The target was Heme NO-binding protein.

Target sequence: MHGLFNRSLQSYLRNTFGRDFWGSLAAEARIDAEGFEPTVVYDDDITCRMLDIAAERLNRRRCDLLEDLGTHIVSGQDGGAFRRLLRFSGVSFLEFLRSVDHLPGWGRLALPELDLPRLEMEELGAGRFRLTCRFRLPGAGHLASGVLRAMADEYGALVLMEEVQDLPHGAERIEIDVPHWSHTPGRHFDLAG

Starting minibinder sequence: NRAIKKLKKMLILLEFMVKELKELRKSGKPDSKEDKEILRILIEGAGERLFEMLEEALVEADDEEEREELEELEEEAEEVMEEYNQ

The predicted pose of the binder on its target:
Amino acid sequence: MHGLFNRSLQSYLRNTFGRDFWGSLAAEARIDAEGFEPTVVYDDDITCRMLDIAAERLNRRRCDLLEDLGTHIVSGQDGGAFRRLLRFSGVSFLEFLRSVDHLPGWGRLALPELDLPRLEMEELGAGRFRLTCRFRLPGAGHLASGVLRAMADEYGALVLMEEVQDLPHGAERIEIDVPHWSHTPGRHFDLAG
Amino acid sequence: NRAIKKLKKMLILLEFMVKELKELRKSGKPDSKEDKEILRILIEGAGERLFEMLEEALVEADDEEEREELEELEEEAEEVMEEYNQ
Repeated sequence: MHGLFNRSLQSYLRNTFGRDFWGSLAAEARIDAEGFEPTVVYDDDITCRMLDIAAERLNRRRCDLLEDLGTHIVSGQDGGAFRRLLRFSGVSFLEFLRSVDHLPGWGRLALPELDLPRLEMEELGAGRFRLTCRFRLPGAGHLASGVLRAMADEYGALVLMEEVQDLPHGAERIEIDVPHWSHTPGRHFDLAG
Repeated sequence: NRAIKKLKKMLILLEFMVKELKELRKSGKPDSKEDKEILRILIEGAGERLFEMLEEALVEADDEEEREELEELEEEAEEVMEEYNQ
């Protein structure tokens, strides 16, 4: 897993549950409590150990932690850069949703070693969307759900999302409804021109 | 041209990231060090990739209008990276 992701996970665990919680988790996971180098790719086992230890200690599901992490990445104390970059993709929440499945491609251009999920967004009409996530580890859909809720708040939009559905071959799907889909309050921003 | 459209989008994104970094430097926001480091990593990675793609596109350009447009994009990209390095 990329060091930037592991740093976000560290930030979430430390800021939400405290420095002592993080320090003892890091010791049990056999990782440096100082954290991760931002340009290094780490073994996925490190990320899985952090999540498994946290889930056990907190008596929570791994998927619930990943959803909370997604919210933290956008709305957390040190998430300002990611929030602003995500906000750049559209002047409204609807425009943001229409750009979501292109974002991993843009992330890989800047950081080719950043292993991002494959996203497919289907617009069903009348403010309804369907996001399908594919990644080598389970939980990408839960992470995406947390990001989408936090971005809806950022745009001041109401969103209704169903529980993440498991699909064959490890795909994860989210049904999304934006009840006020016909209104776009702001100036249009187009990356093409 | 599809390649030129992609290059323009990368340049706009790069400009936006440099602008965000400059605003973080001014804000006095507590604990903005992580955000600044993330933006520096992204700006350097996207900038390096943008110049690689510009070089490839300039080598492959056989239309004078396309070449002129690519040279303008290259000049703009150079200006953005000069601003970043200030």

However plausible, all the structures and binding effects described here were computed predictions, not measurements.

## Variant 1: Glu20→Gln + Ile38→Asn

In the starting binder, Glu20 formed a salt bridge with target Arg84, and Ile38 lay against target Phe82. Glu20→Gln + Ile38→Asn greatly weakened predicted binding, so the starting design remained the current lead. The variant could not be placed reliably on the target. A polar amide may have suited Phe82 poorly, but neither substitution was tested alone.

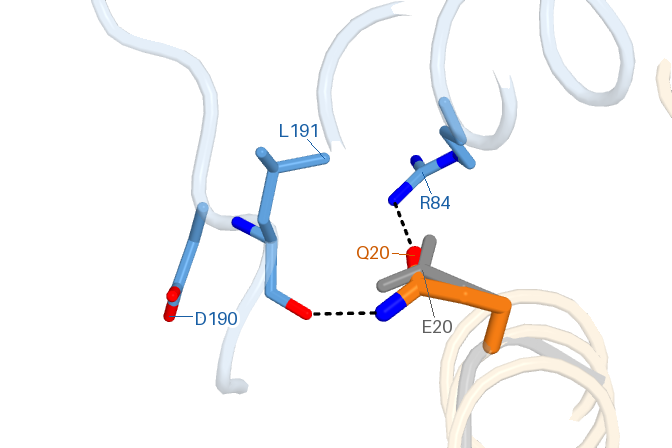
Glu20→Gln is shown with the old side chain in gray, the new one in orange, and target Arg84, Asp190 and Leu191 in blue. Dashes in these pictures mark polar contacts in a single prediction; the text goes by what most predictions agree on, which may be fewer bonds.

## Variant 2: Leu13→Ser + Arg49→Ala

Leu13, on the binder's first helix, touched target Phe88, while Arg49, on its second, touched target Leu109. With Leu13→Ser + Arg49→Ala in place, modelled engagement was far worse than for the current lead. Ala49 still reached Leu109, but Ser13 only grazed Phe88, and binder Lys9 lost target Trp106. Serine was possibly too small and polar for this patch, though either substitution could have contributed.

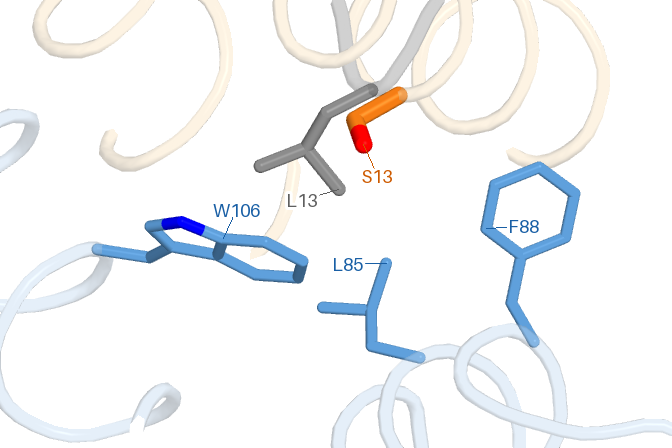
Leu13→Ser is shown with target Leu85, Phe88 and Trp106.

## Variant 3: Ile41→Phe

Binder Ile41, on the second helix, rested against target Pro38 and Leu111. In the Ile41→Phe variant, the predicted hold on the target was far weaker. No dependable arrangement emerged, perhaps because the ring was too bulky to fit against these loops.

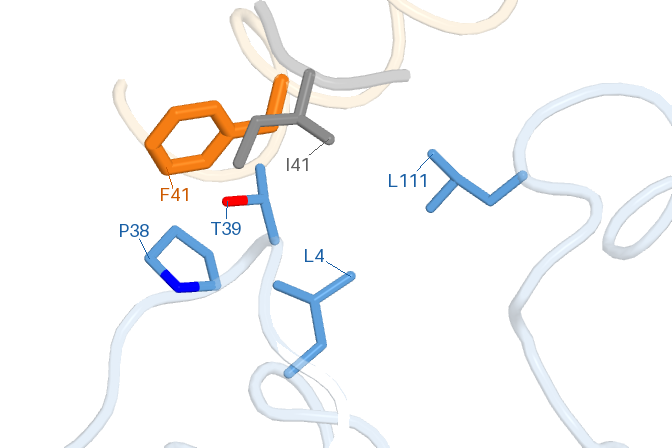
Ile41→Phe is shown with target Leu4, Pro38, Thr39 and Leu111.

## Variant 4: Phe16→Leu

Binder Phe16, on the first helix, covered target Arg84, Leu85 and Phe88. With Phe16→Leu included, the binder was expected to underperform the current lead. Leucine kept Leu85 and Phe88 but lost Arg84, suggesting that a broad ring spanned this helical surface better.

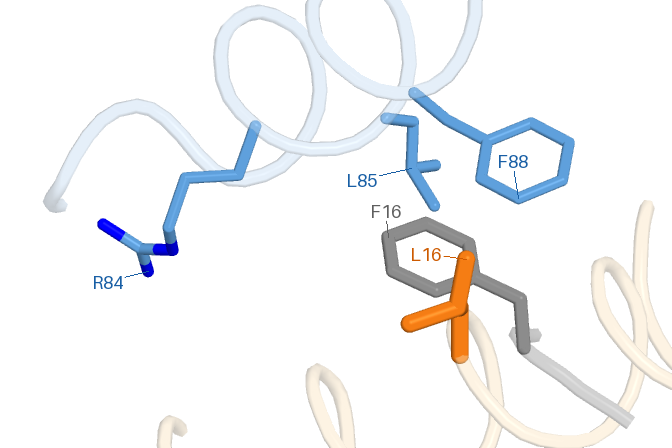
Phe16→Leu is shown with target Arg84, Leu85 and Phe88.

## Variant 5: Glu20→Ser

Binder Glu20, on the first helix, paired with the positive charge of target Arg84. Glu20→Ser improved predicted binding and was carried forward. Ser20 scarcely reached Arg84, but binder Glu23 took over the salt bridge, and binder Ile38 gained target Ala81. The shorter side chain may have freed the arginine for a better-placed partner.

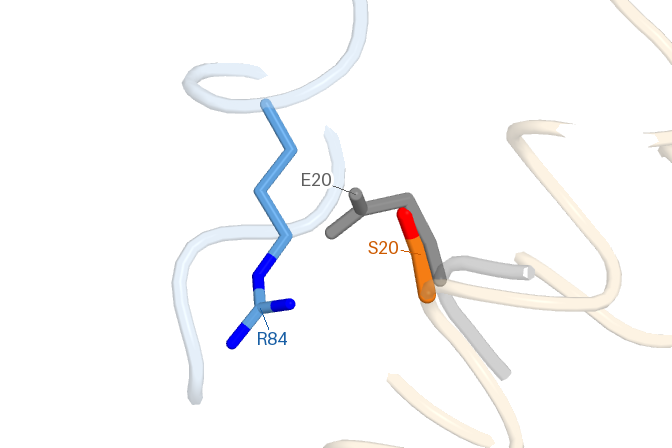
Glu20→Ser is shown with target Arg84.

## Variant 6: Ile12→Ala + Phe16→Ile

Binder Ile12 touched target Phe88 and Phe189, a helical turn from where Phe16 met target Arg84, Leu85 and Phe88. With Ile12→Ala + Phe16→Ile in place, predicted engagement fell far below that of the current lead. Both new residues reached only Phe88, and binder Ile38 lost target Phe82. Shrinking both probably removed too much hydrophobic surface.

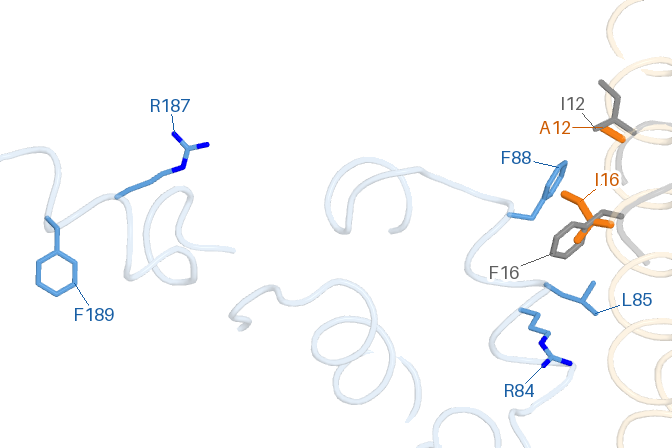
Ile12→Ala + Phe16→Ile is shown with target Arg84, Leu85, Phe88 and Phe189.

## Variant 7: Met17→Tyr + Asp35→Asn

Binder Met17 touched target Leu85, while binder Asp35 hydrogen-bonded to the backbone of target Gly79, Gly80 and Ala81. In the Met17→Tyr + Asp35→Asn variant, the computed hold was much weaker. The binder's placement was uncertain, leaving tyrosine's bulk and the lost negative charge both as possible causes.

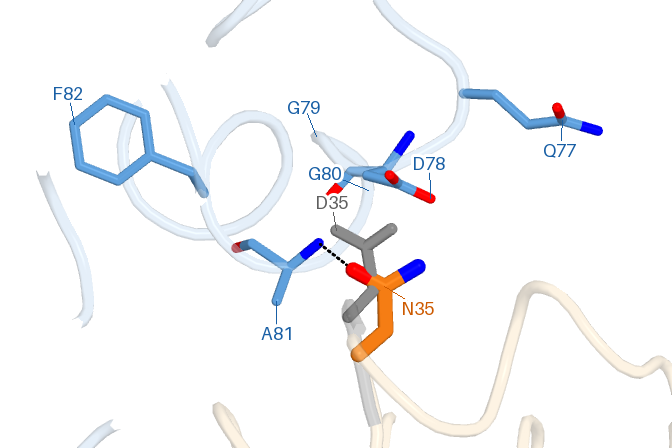
Asp35→Asn is shown with target Gln77 through Phe82.

## Variant 8: Asp35→His

Binder Asp35, on the second helix, sat against target Asp78 through Ala81, where a loop entered a helix. With Asp35→His included, the binder was predicted to fall far short of the current lead. No trustworthy complex resulted. The start of a helix exposes backbone amides, which probably suited a carboxylate better than a bulky, mostly neutral ring.

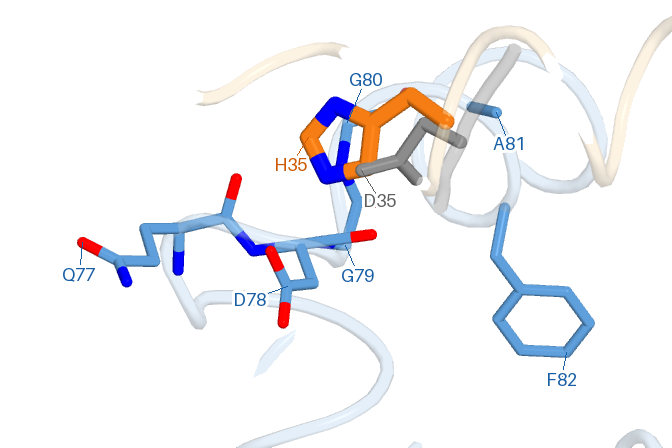
Asp35→His is shown with target Gln77 through Phe82.

## Variant 9: Ile41→Met

Binder Ile41 now contacted target Pro38, Thr39 and Leu111. Ile41→Met weakened modelled binding. Methionine kept Pro38 and Leu111 but exchanged Thr39 for target Leu4. Taken with the phenylalanine result, this suggested that a compact, branched shape mattered beyond hydrophobicity alone.

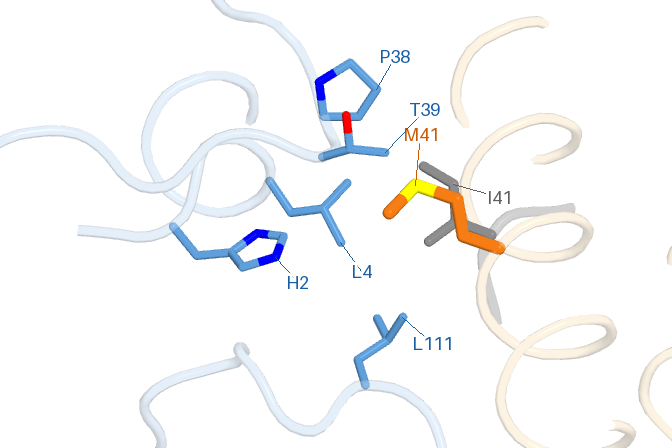
Ile41→Met is shown with target Leu4, Pro38, Thr39 and Leu111.

## Variant 10: Ala46→Phe

Binder Ala46, on the second helix, touched only target Ala110. With Ala46→Phe in place, predicted engagement was better, and this variant became the current lead. The ring reached target Trp106 and Leu109 as well as Ala110, while binder Met10 gained Leu109 and binder Leu13 gained Trp106. It apparently filled hydrophobic space that alanine had left empty.

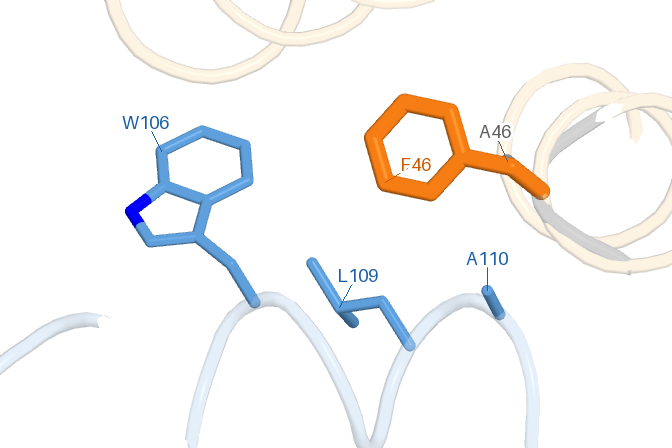
Ala46→Phe is shown with target Trp106, Leu109 and Ala110.

## Variant 11: Phe16→Ile

Binder Phe16 still spanned target Arg84, Leu85 and Phe88. In the Phe16→Ile variant, the expected hold was far weaker. Isoleucine retained only Phe88; binder Asp35 also lost its packing against target Gly80, and binder Ile38 lost target Ala81 and Phe82. Branching near the backbone may have limited its reach more than leucine's, unsettling the neighboring helix too.

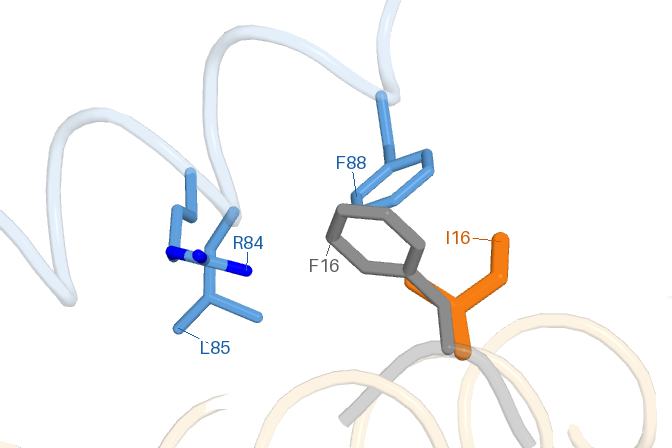
Phe16→Ile is shown with target Arg84, Leu85 and Phe88.

## Variant 12: Leu42→Ala

Binder Leu42, on the second helix, leaned against target Leu111. With Leu42→Ala included, the binder was predicted to underperform the current lead. Alanine lost Leu111 and only brushed target Ala110, probably leaving a gap in the hydrophobic packing.

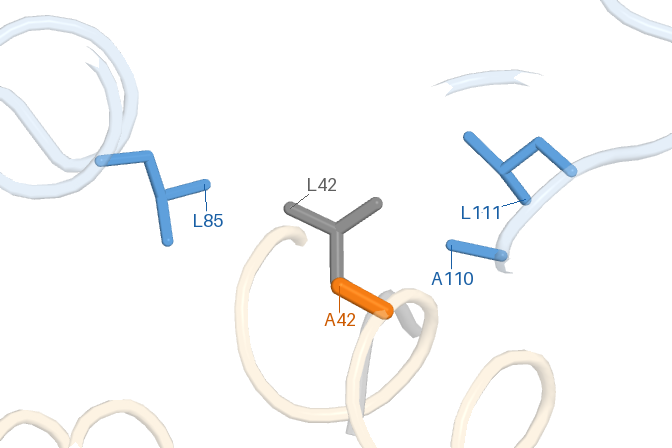
Leu42→Ala is shown with target Leu85, Ala110 and Leu111.

## Variant 13: Ile38→Gln

Binder Ile38, on the second helix, nestled against target Ala81 and Phe82. Ile38→Gln sharply weakened computed binding. Glutamine lost Phe82 and made only glancing contact with target Leu4, Ser8 and Ala81. This nonpolar site likely offered little compensation for stripping water from an amide, consistent with the earlier variant containing Asn38.

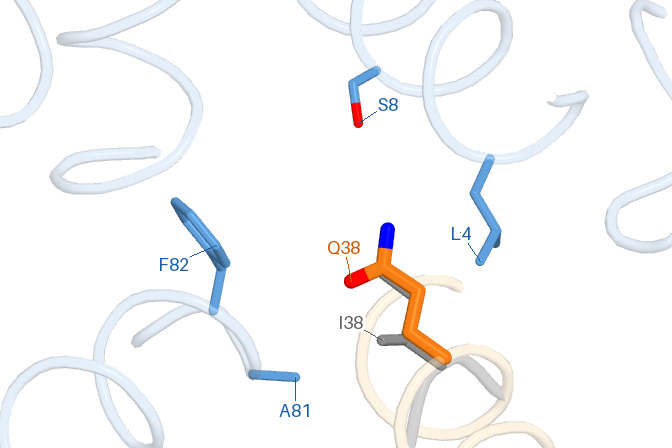
Ile38→Gln is shown with target Leu4, Ser8, Ala81 and Phe82.

## Variant 14: Asp35→Glu + Ile38→Phe

Binder Asp35 hydrogen-bonded to the target backbone from Gly79 to Ala81, and binder Ile38 touched target Ala81 and Phe82. With Asp35→Glu + Ile38→Phe in place, predicted engagement roughly matched that of the current lead, which was retained. Phe38 added target Leu4 and Leu85, but Glu35 hydrogen-bonded only to Ala81. Binder Glu34 also lost its salt bridge to target Arg7 and approached the like-charged target Asp78. Gains and losses may have cancelled.

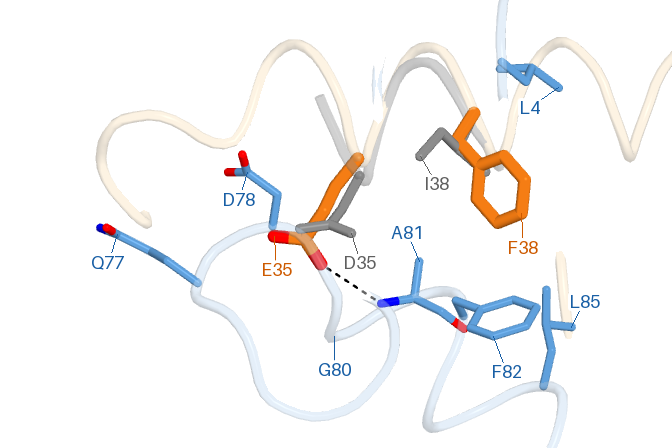
Asp35→Glu + Ile38→Phe is shown with target Leu4, Asp78, Ala81, Phe82 and Leu85.

## Variant 15: Leu13→Val

Binder Leu13 touched target Phe88 and Trp106. In the Leu13→Val variant, the modelled hold was essentially unchanged, and leucine stayed. Valine kept Trp106 but lost Phe88, suggesting that the Phe88 contact was dispensable at this position.

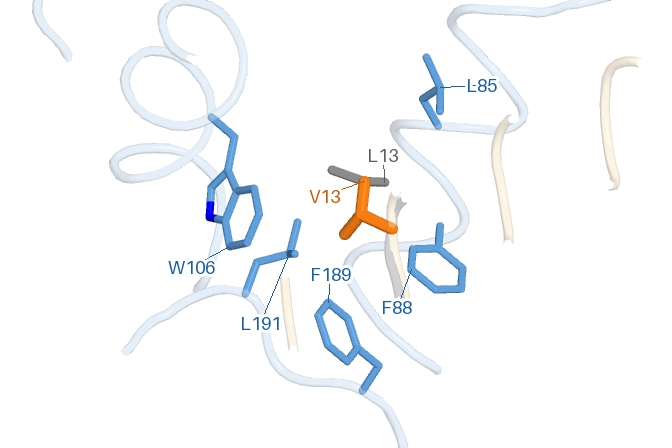
Leu13→Val is shown with target Leu85, Phe88 and Trp106.

## Variant 16: Glu37→Met + Leu39→Tyr

On the binder's second helix, Glu37 formed a salt bridge with target Arg7, and Leu39 touched target Ala81. With Glu37→Met + Leu39→Tyr included, the binder was predicted to outbind the current lead, and both substitutions were kept. Met37 lay along target Arg7 and Pro38, and Tyr39 added target Leu85. Binder Ser20 gained a hydrogen bond to target Arg84, and binder Ile41 regained target Thr39. Broader packing plausibly outweighed the lost salt bridge, though neither substitution could be credited alone.

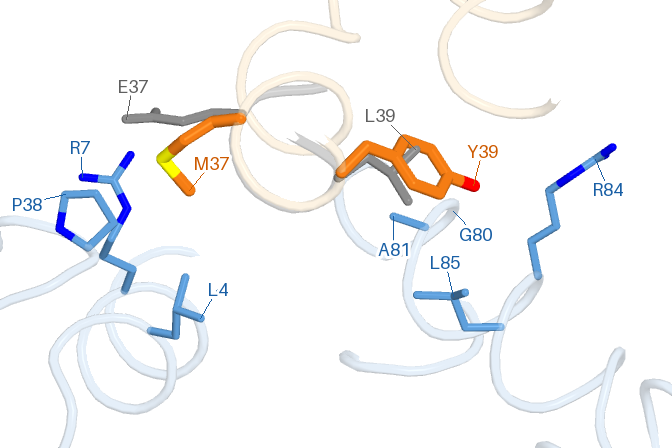
Glu37→Met + Leu39→Tyr is shown with target Arg7, Pro38, Ala81 and Leu85.

## Variant 17: Leu13→Ile

Binder Leu13 still bridged target Phe88 and Trp106. Leu13→Ile had no appreciable effect on predicted binding and was not adopted. Like valine, isoleucine kept only Trp106, so the position seemed tolerant of different aliphatic shapes.

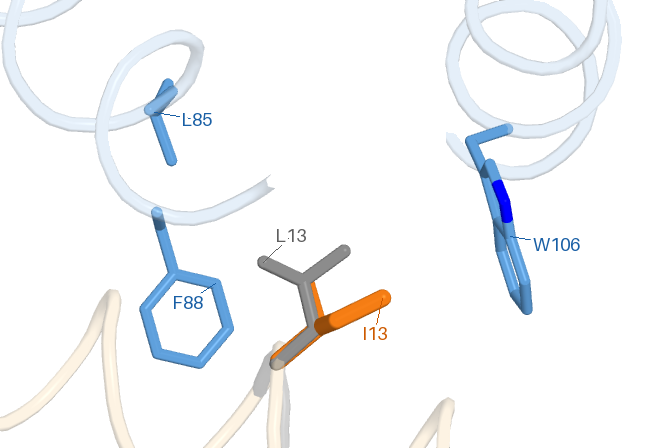
Leu13→Ile is shown with target Leu85, Phe88 and Trp106.

## What the predictions favored

The best design overall carried Glu20→Ser + Glu37→Met + Leu39→Tyr + Ala46→Phe. Its interface was confidently modelled, and it was predicted to bind far better than the starting design.

Final sequence: NRAIKKLKKMLILLEFMVKSLKELRKSGKPDSKEDKMIYRILIEGFGERLFEMLEEALVEADDEEEREELEELEEEAEEVMEEYNQ

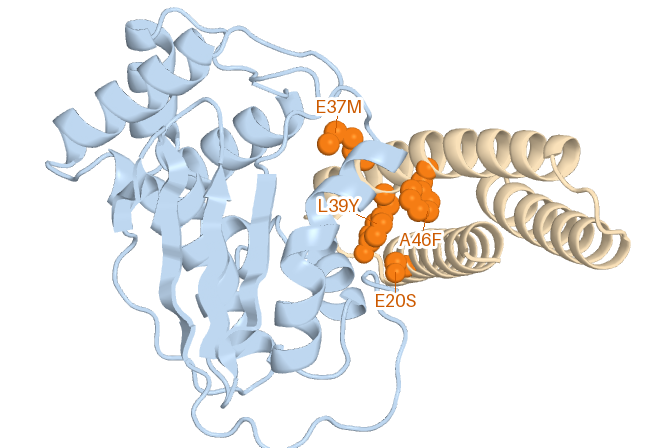
The whole final complex is shown with the target in pale blue, the binder in pale orange, and the substituted side chains as orange spheres.

The predictions favored a broad hydrophobic face across two binder helices. Aromatic rings served best at binder position 16, against target Arg84, Leu85 and Phe88, and at 46, against target Trp106, Leu109 and Ala110. Binder position 38 needed a nonpolar side chain for target Phe82, while compact Ile41 and full-sized Leu42 suited target Leu111. Binder Met37 and Tyr39 were favored as a pair, and position 13 accepted leucine, valine or isoleucine.

Among polar contacts, the predictions favored a carboxylate at binder position 35, facing the target backbone around Ala81, and a small serine at 20, with binder Glu23 pairing with target Arg84. They argued against smaller aliphatic residues at 16, histidine at 35, an amide at 38, methionine or phenylalanine at 41, and alanine at 42.